Biochemist: The target is a SUKH-3 domain containing protein from Actinomadura, possibly just one domain of it, and the binder is a 94-residue minibinder.

Target sequence: MTSPEEDFDRALRRAGWHPGRKVDISAYRTWYAAEGYEQHAAGETFLEEYGGLRFDESGPGVSVARQPFFIDPSRTGGEDELVAAWAENLGKNIVPLGDLEREMITFGMDEDGLIYLFAGFAKVKGANREGLKSLVLGIDGETLDG

Starting binder sequence: GLSEEEVEERMKKLIDQGYGEYFLGKLRYIIDKALKEAEEEGKEEEKKKVLELLKSLKADLYPNAAKVLAAAAKFSKSAKKYYEKYKKFAESLQ

Predicted complex (target, then binder):
Amino acid sequence: MTSPEEDFDRALRRAGWHPGRKVDISAYRTWYAAEGYEQHAAGETFLEEYGGLRFDESGPGVSVARQPFFIDPSRTGGEDELVAAWAENLGKNIVPLGDLEREMITFGMDEDGLIYLFAGFAKVKGANREGLKSLVLGIDGETLDG
Amino acid sequence: GLSEEEVEERMKKLIDQGYGEYFLGKLRYIIDKALKEAEEEGKEEEKKKVLELLKSLKADLYPNAAKVLAAAAKFSKSAKKYYEKYKKFAESLQ
């Protein structure tokens, strides 16, 4: 049996990630500005490493089903009211990062690097790499009611 | 495109695979927002139809999400936008 960390590393590499990956995020900055989001360093750092990656993982996960997702803020068009409502509720600056395809659910990041899934409730998935790991491996998170 | 029933069948397959918690939460958010808009705009008949669909579908909402969204889309811009995304997503499933 492989460890969770080995499974995560394998999924990262399948998606096209490598150590030292750094991509141009100027298109994401332009899109955020056009949509009225206030960009922050945690989001920019995350997108420099992981922006543009698509994860095709699916099936049973550690505690919830895994599903394909894409790290591209532009996939979240039309979600600004939902993201803003959660930003206000939590007292955080939140930018969207992408969506979970099978549930059409936006995930985003606050200025401290914490990743959330947003619905009529929110799930806290963890900060930075740990939050990404939770999405990839199907690890559930703390539920916040709105 | 797909009929509402064909959309529901495809979405049911996803629920059977263990998906749907966030989808249903998002659906609830969109519908609650639509109901609030209907109340504020005095659209009592539209509000009533959506509430009746929610009551009749309560335990089995995911197979019938298209019906609720279509009813709400007649008066709610956000419900209409989400309904179109939902249909397009269902069409992409295989």
């Amino acid at each position: 049996m492989t460890s969770p960390e080995e499974d995560f590393d394998r999924a990262l590499r399948r998606a096209g990630w490598h150590p030292g990956r750094k991509v141009d995020i100027s298109a994401y900055r332009t899109w955020y500005a056009a949509e009225g989001y206030e960009q922050h360093a945690a989001g920019e750092t995350f997108l420099e490493e992981y922006g543009g990656l698509r994860f095709d993982e699916s099936g049973p996960g550690v505690s919830v089903a895994r599903q394909p997702f894409f790290i591209d803020p532009s996939r979240t068009g039309g979600e600004d009211e939902l993201v803003a409502a959660w930003a206000e509720n939590l007292g955080k600056n939140i930018v969207p990062l992408g969506d979970l395809e099978r549930e059409m659910i936006t995930f985003g990041m606050d200025e401290d690097g914490l990743i959330y899934l947003f619905a009529g409730f929110a799930k806290v998935k963890g900060a930075n790499r740990e939050g990404l790991k939770s999405l990839v491996l199907g690890i559930d998170g703390e539920t916040l009611d709105g | 495109g797909l009929s509402e029933e064909e959309v529901e069948e495809r979405m049911k397959k996803l629920i059977d695979q263990g998906y749907g918690e966030y989808f249903l939460g998002k659906l609830r958010y969109i519908i609650d927002k639509a109901l609030k808009e209907a109340e504020e705009e005095g659209k009592e008949e539209e509000k009533k139809k959506v509430l009746e669909l929610l009551k009749s579908l309560k335990a089995d909402l995911y197979p019938n999400a298209a019906k609720v969204l279509a009813a709400a889309a007649k008066f709610s811009k956000s419900a209409k936008k989400y309904y179109e995304k939902y249909k397009k997503f269902a069409e992409s499933l295989q």

Where do they meet?

Structural biologist: The target's site combines an acidic stretch, E79, D80 and E81, with hydrophobic L82, M104, I105 and F121 and a loop carrying R102 and E103. The binder presents helix 2, the loop before it, and helix 5. All structures and outcomes here are computed predictions, not measurements.

Biochemist: The first trial makes the binder substitutions G25S and S78E. What do the original residues touch?

Structural biologist: G25 forms a backbone-to-backbone hydrogen bond with target G120, while S78 has no steady partner. The variant is a far better predicted binder and becomes the working design. S25 bonds to the same backbone and packs against target F121, which may outweigh placing E78 near the like-charged target E81. Neither substitution can be credited alone.

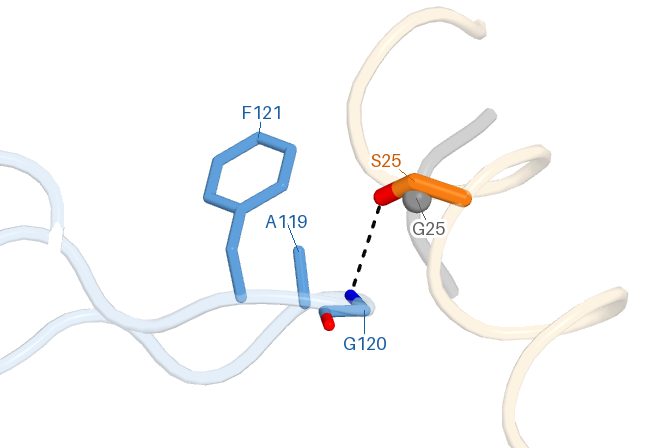
G25S beside target G120 and F121, with the old residue gray, the new one orange and target residues blue. Only one of the repeated predictions is pictured each time, with dashes for its possible hydrogen bonds; the discussion ignores those that don't recur across predictions.

Biochemist: What about K26E with K77T?

Structural biologist: K26 forms a salt bridge with target E79, bonds to the target's M104 backbone and lies against its L82, I105 and A119. K77 only grazes target E81. This is a far poorer predicted binder, with no reliable placement on the target. A carboxylate at 26 would plausibly repel target E79.

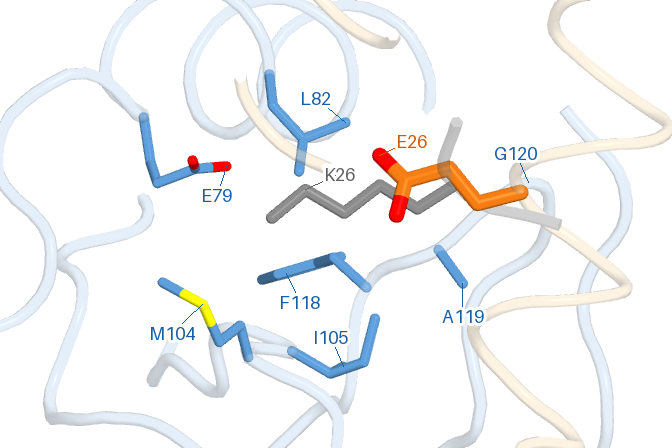
K26E among target E79, L82, M104 and I105.

Biochemist: And S25Y with K26L?

Structural biologist: S25 contacts target G120 and F121, and K26 reaches target E79. The pair gives a much poorer predicted binder. Y25 still meets target F121 and L26 keeps the hydrophobic contacts, but the salt bridge and the bonds to the target's G120 and M104 backbones disappear. Packing alone may not replace those polar interactions.

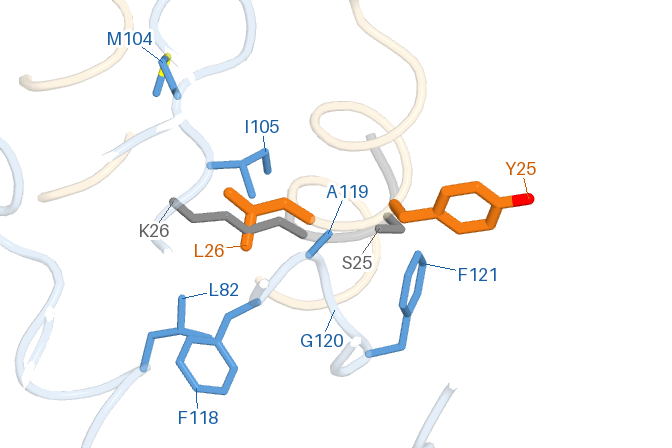
S25Y and K26L near target L82, I105, A119 and F121.

Biochemist: What happens with Y19H and Y86W?

Structural biologist: Y19, in the loop, rests against target Q67, R102 and E103 and hydrogen-bonds to that arginine. Y86, in helix 5, contacts target M104. The result is a far poorer predicted binder. W86 retains its contact, whereas H19 keeps only the packing against target R102, so the smaller ring may cover too little.

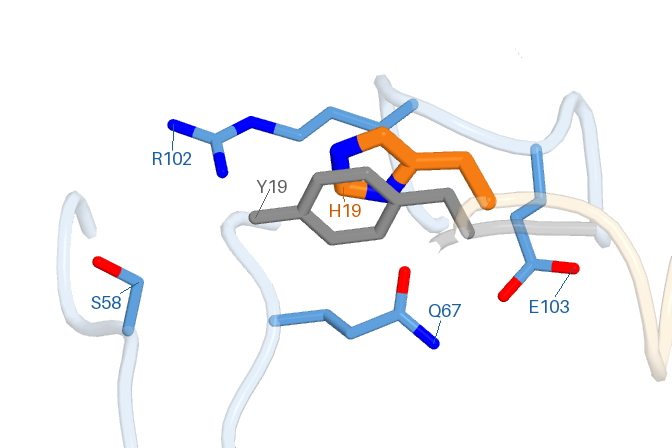
Y19H beside target Q67, R102 and E103.

Biochemist: How do E21Q and S25P fare?

Structural biologist: E21 bonds through its backbone to target E103, and S25 contacts target G120 and F121. This is a better predicted binder, and both substitutions carry forward. Q21 keeps the backbone bond, and P25 touches target F121 without serine's hydrogen bond. The contacts don't explain the gain, though proline might steady the first turn of helix 2.

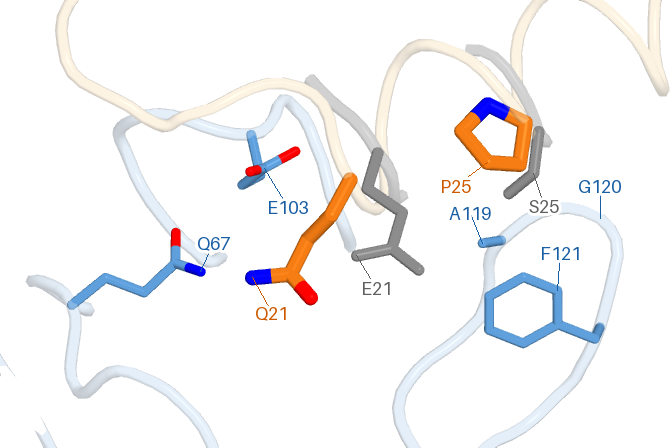
E21Q and S25P with target E103, G120 and F121.

Biochemist: What do L14A and K85I do?

Structural biologist: L14, in helix 1, just brushes target R102. K85 pairs with target E79 and bonds to the target's G77 backbone. The variant is a far poorer predicted binder and cannot be placed with confidence. Isoleucine can make neither polar contact, and alanine might also loosen the binder's own packing.

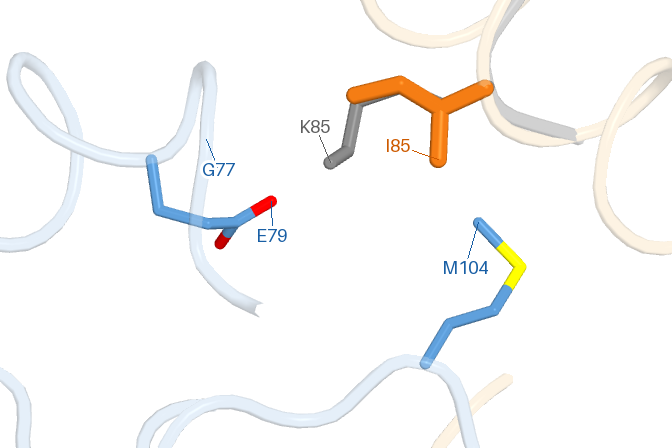
K85I laid onto the earlier design's pose, near target G77, E79 and M104.

Biochemist: And F23K with Y86K?

Structural biologist: F23 lies against target E103 and bonds to it through the backbone, while Y86 meets target M104. This makes a much poorer predicted binder, whose position is uncertain. Both rings may support packing that charged, flexible lysines cannot, even on an acidic target.

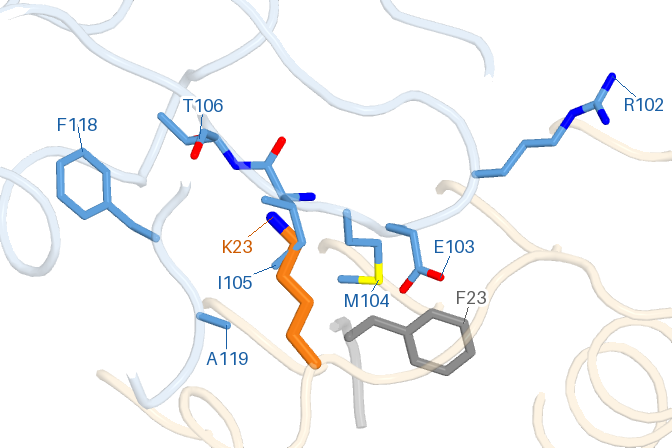
F23K laid onto the earlier design's pose, beside target E103, M104 and I105.

Biochemist: What follows from Y22E and E78K?

Structural biologist: Y22 nestles among target L100, E103, I105, L117 and F121, and E78 sits near target E81. The design is a far poorer predicted binder, with no dependable pose. Lysine should suit target E81, so I suspect the glutamate, which would face hydrophobic residues and another acid.

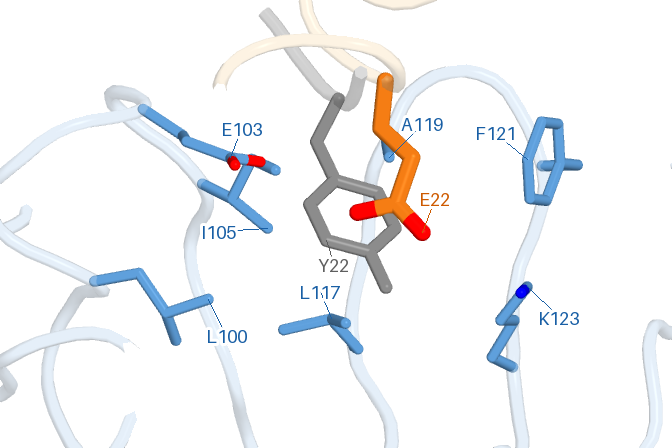
Y22E among target L100, E103, I105 and F121.

Biochemist: How about K85R with Y86M?

Structural biologist: K85 engages target G77 and E79, and Y86 touches target M104. This is a poorer predicted binder. Yet R85 keeps both partners and adds a bond to the target's R75 backbone, and M86 still meets target M104. Binder Y19 loses its hydrogen bond to target R102, but the local contacts offer no clear explanation.

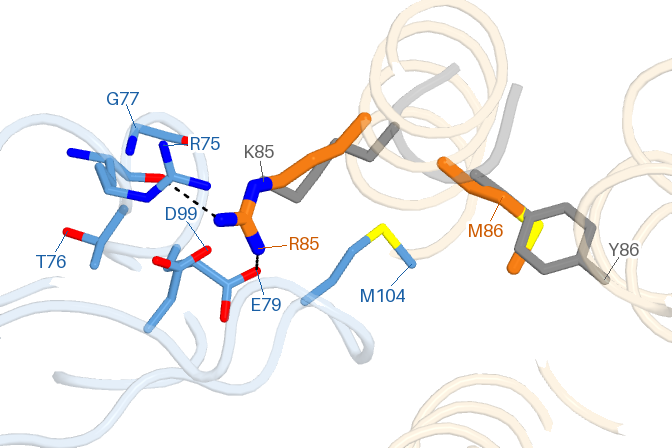
K85R and Y86M near target R75, G77, E79 and M104.

Biochemist: What about Q21E and E78V?

Structural biologist: Q21 has its backbone bond to target E103, and E78 remains close to target E81. The variant is a better predicted binder and becomes the working design. The restored E21 hardly contacts target E103, but V78 and binder I30 now pack against target L82, and binder K77 forms a salt bridge with target E81. Trading repulsion for hydrophobic contact probably helps, although the trial doesn't isolate it.

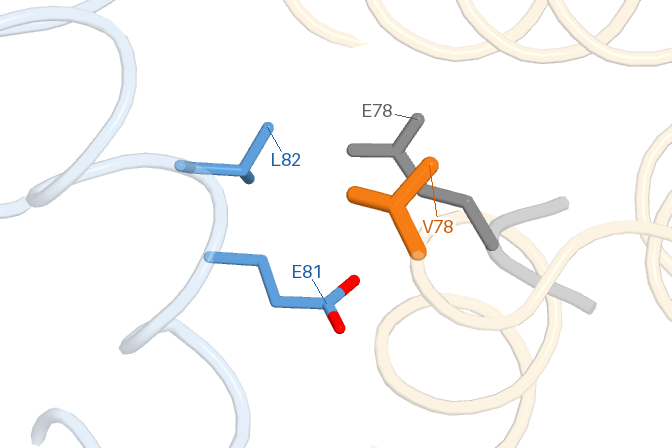
E78V beside target E81 and L82.

Biochemist: And E21I with K26N?

Structural biologist: E21 skims target E103, while K26 contacts target E79, M104, I105 and A119. Together they yield a far poorer predicted binder without a trustworthy pose. Asparagine is neutral and probably too short to replace lysine's reach.

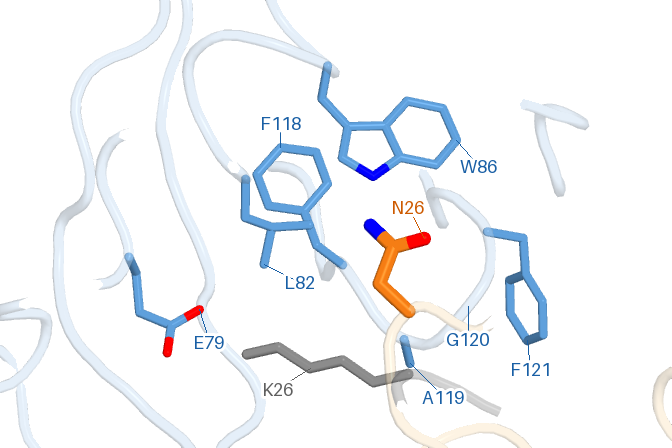
K26N near target E79, L82 and A119.

Biochemist: What happens with K26L and K85E?

Structural biologist: Both lysines contact target E79, and K85 also bonds to the backbones of target R75 and G77. This is a much poorer predicted binder, and its placement is unresolved. Removing two positive charges and adding a negative one likely sets the binder against the acidic stretch.

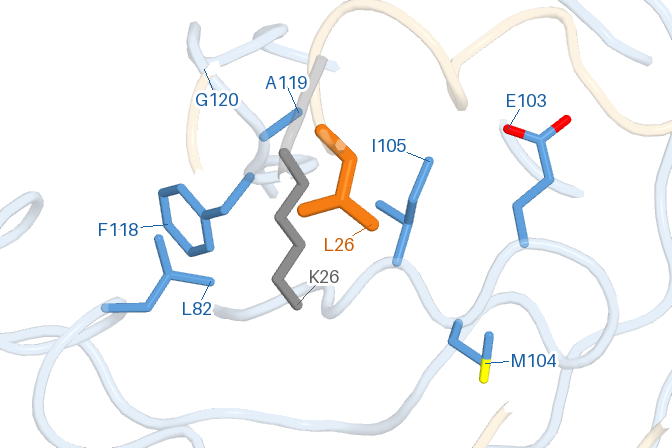
K26L among target L82, M104, I105 and A119.

Biochemist: And Y22N with K85E?

Structural biologist: Y22 contacts target L100, E103, I105, A119 and F121, and K85 meets target R75, G77 and E79. The outcome is a far poorer predicted binder. N22 hydrogen-bonds to target E103 but, of the target's hydrophobic residues, keeps only I105. E85 loses lysine's partners and merely grazes target M104. Either loss could account for the drop.

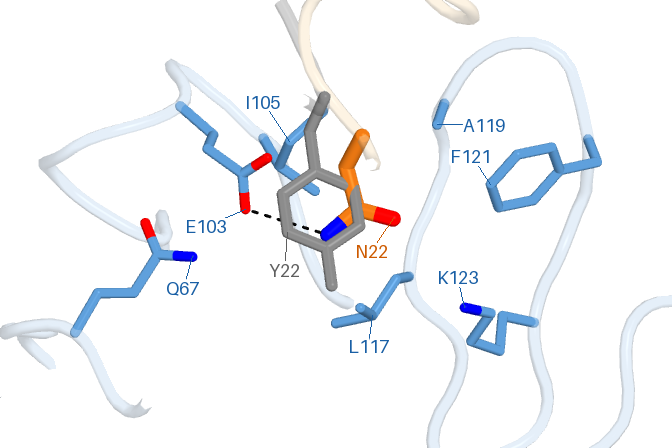
Y22N beside target E103, I105, A119 and F121.

Biochemist: How do I30L and F89L fare?

Structural biologist: I30 touches target L82, and F89 spans target E101, R102 and M104. The variant is a far poorer predicted binder. L30 has no stable contact, L89 loses target E101, and binder K77 and V78 lose target E81 and L82, respectively. Shape seems to matter here as well as hydrophobicity.

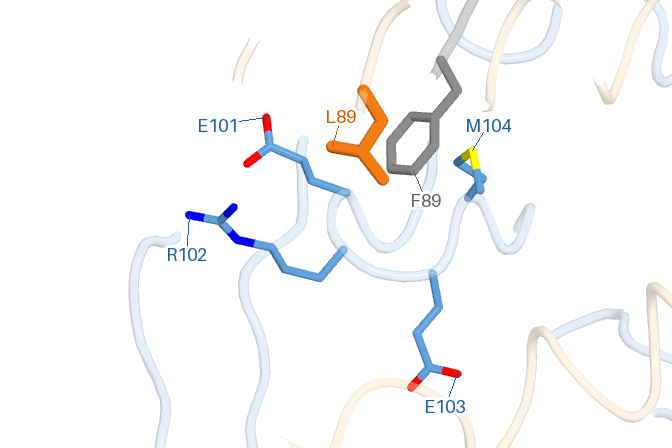
F89L near target E101, R102 and M104.

Biochemist: What about K81A with F89Y?

Structural biologist: Binder K81 lies against target G78 and forms a salt bridge with target D80, while F89 covers target E101, R102 and M104. This is a much poorer predicted binder. Y89 keeps all three partners, but A81 retains only target G78. The missing salt bridge is a likely cause, though the added hydroxyl could also cost something.

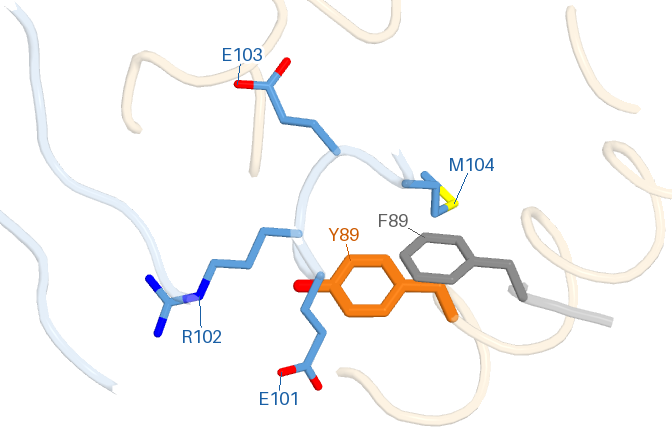
F89Y beside target E101, R102 and M104.

Biochemist: What do Y22E and F23E do?

Structural biologist: Both residues offer backbone bonds to target E103, and Y22 occupies the patch around target I105. The pair makes a far poorer predicted binder, with no convincing placement. Two carboxylates would probably repel target E103 while giving up the aromatic packing.

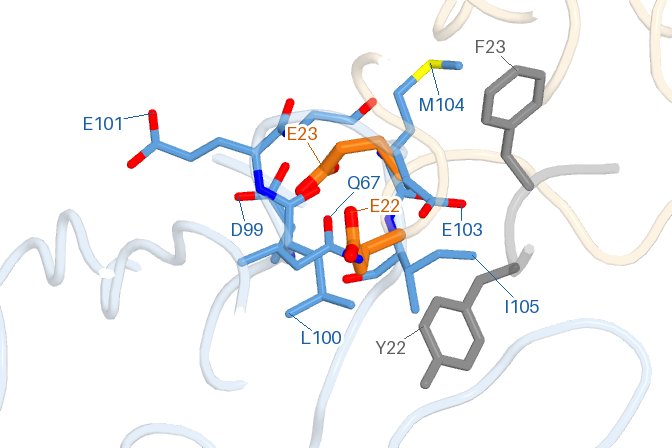
Y22E and F23E laid onto the earlier design's pose, near target L100, E103 and I105.

Biochemist: And Y22R with Y29L?

Structural biologist: Y22 sits in that same patch, and Y29 leans on target L82 and G120. This is a far poorer predicted binder, and its pose is unreliable. Arginine might complement target E103 in charge yet fit the hydrophobic surface badly, and losing the ring at 29 may contribute.

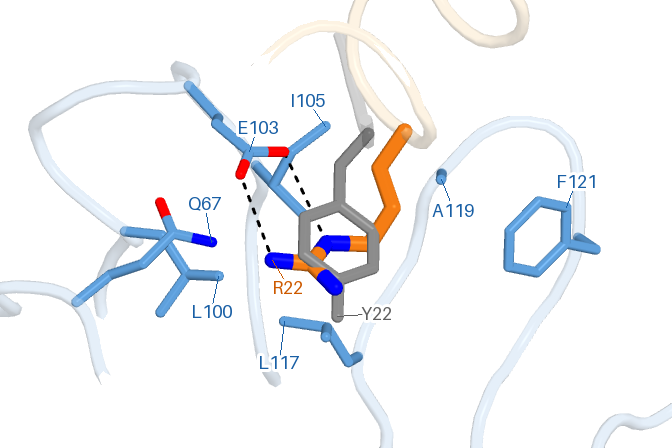
Y22R among target L100, E103, I105 and F121.

Biochemist: What happens with Y19K and E21N?

Structural biologist: Y19 contacts target Q67, R102 and E103, the last of which E21 only brushes. The variant is a poorer predicted binder. N21 gains a backbone bond to target E103, but K19 finds no lasting partner, and binder G20 and F89 lose contacts with the same target loop. Tyrosine may help seat this edge of the interface.

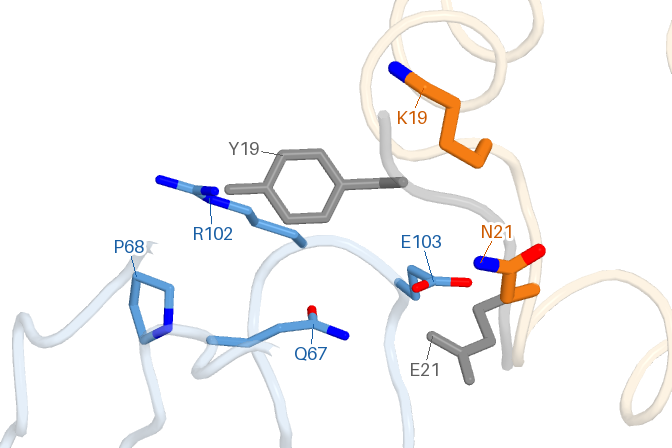
Y19K and E21N near target Q67, R102 and E103.

Biochemist: Where does that leave the working design?

Structural biologist: The best overall comes from the Q21E and E78V trial. It differs from the start only by G25P and S78V, and is a far better predicted binder with a confidently modelled interface.

Final binder sequence: GLSEEEVEERMKKLIDQGYGEYFLPKLRYIIDKALKEAEEEGKEEEKKKVLELLKSLKADLYPNAAKVLAAAAKFSKVAKKYYEKYKKFAESLQ

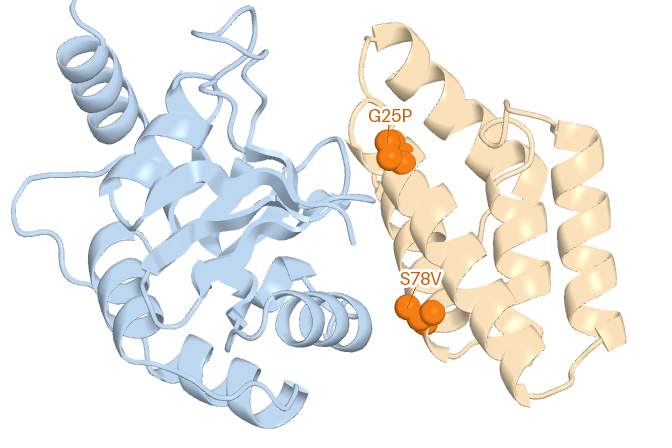
The final complex, with the target pale blue, the binder pale orange and the side chains changed by G25P and S78V as orange spheres.

Biochemist: So what does this target want from a binder?

Structural biologist: Substitutions always come in pairs here, so individual preferences are inferences. The predictions favor aromatic residues around the target's E103 loop: Y19 against target R102, Y22 over target I105 and F121, F23 alongside, and Y86 and F89 on target M104. The backbones of binder G20, Y22 and F23 hold target E103 itself.

They also favor lysines at binder positions 26, 77, 81 and 85, facing target E79, D80 and E81, with K26 supplying both charge and packing. Proline at 25 suits target F121, while Y29, I30 and V78 give target L82 a hydrophobic surround.

The predictions argue against acids at 22, 23, 26 or 85, neutral replacements for K26, K81 or K85, and small or charged side chains in place of the aromatic rings. Even conservative pairs can give poorer predicted binders, so shape is worth preserving along with chemistry.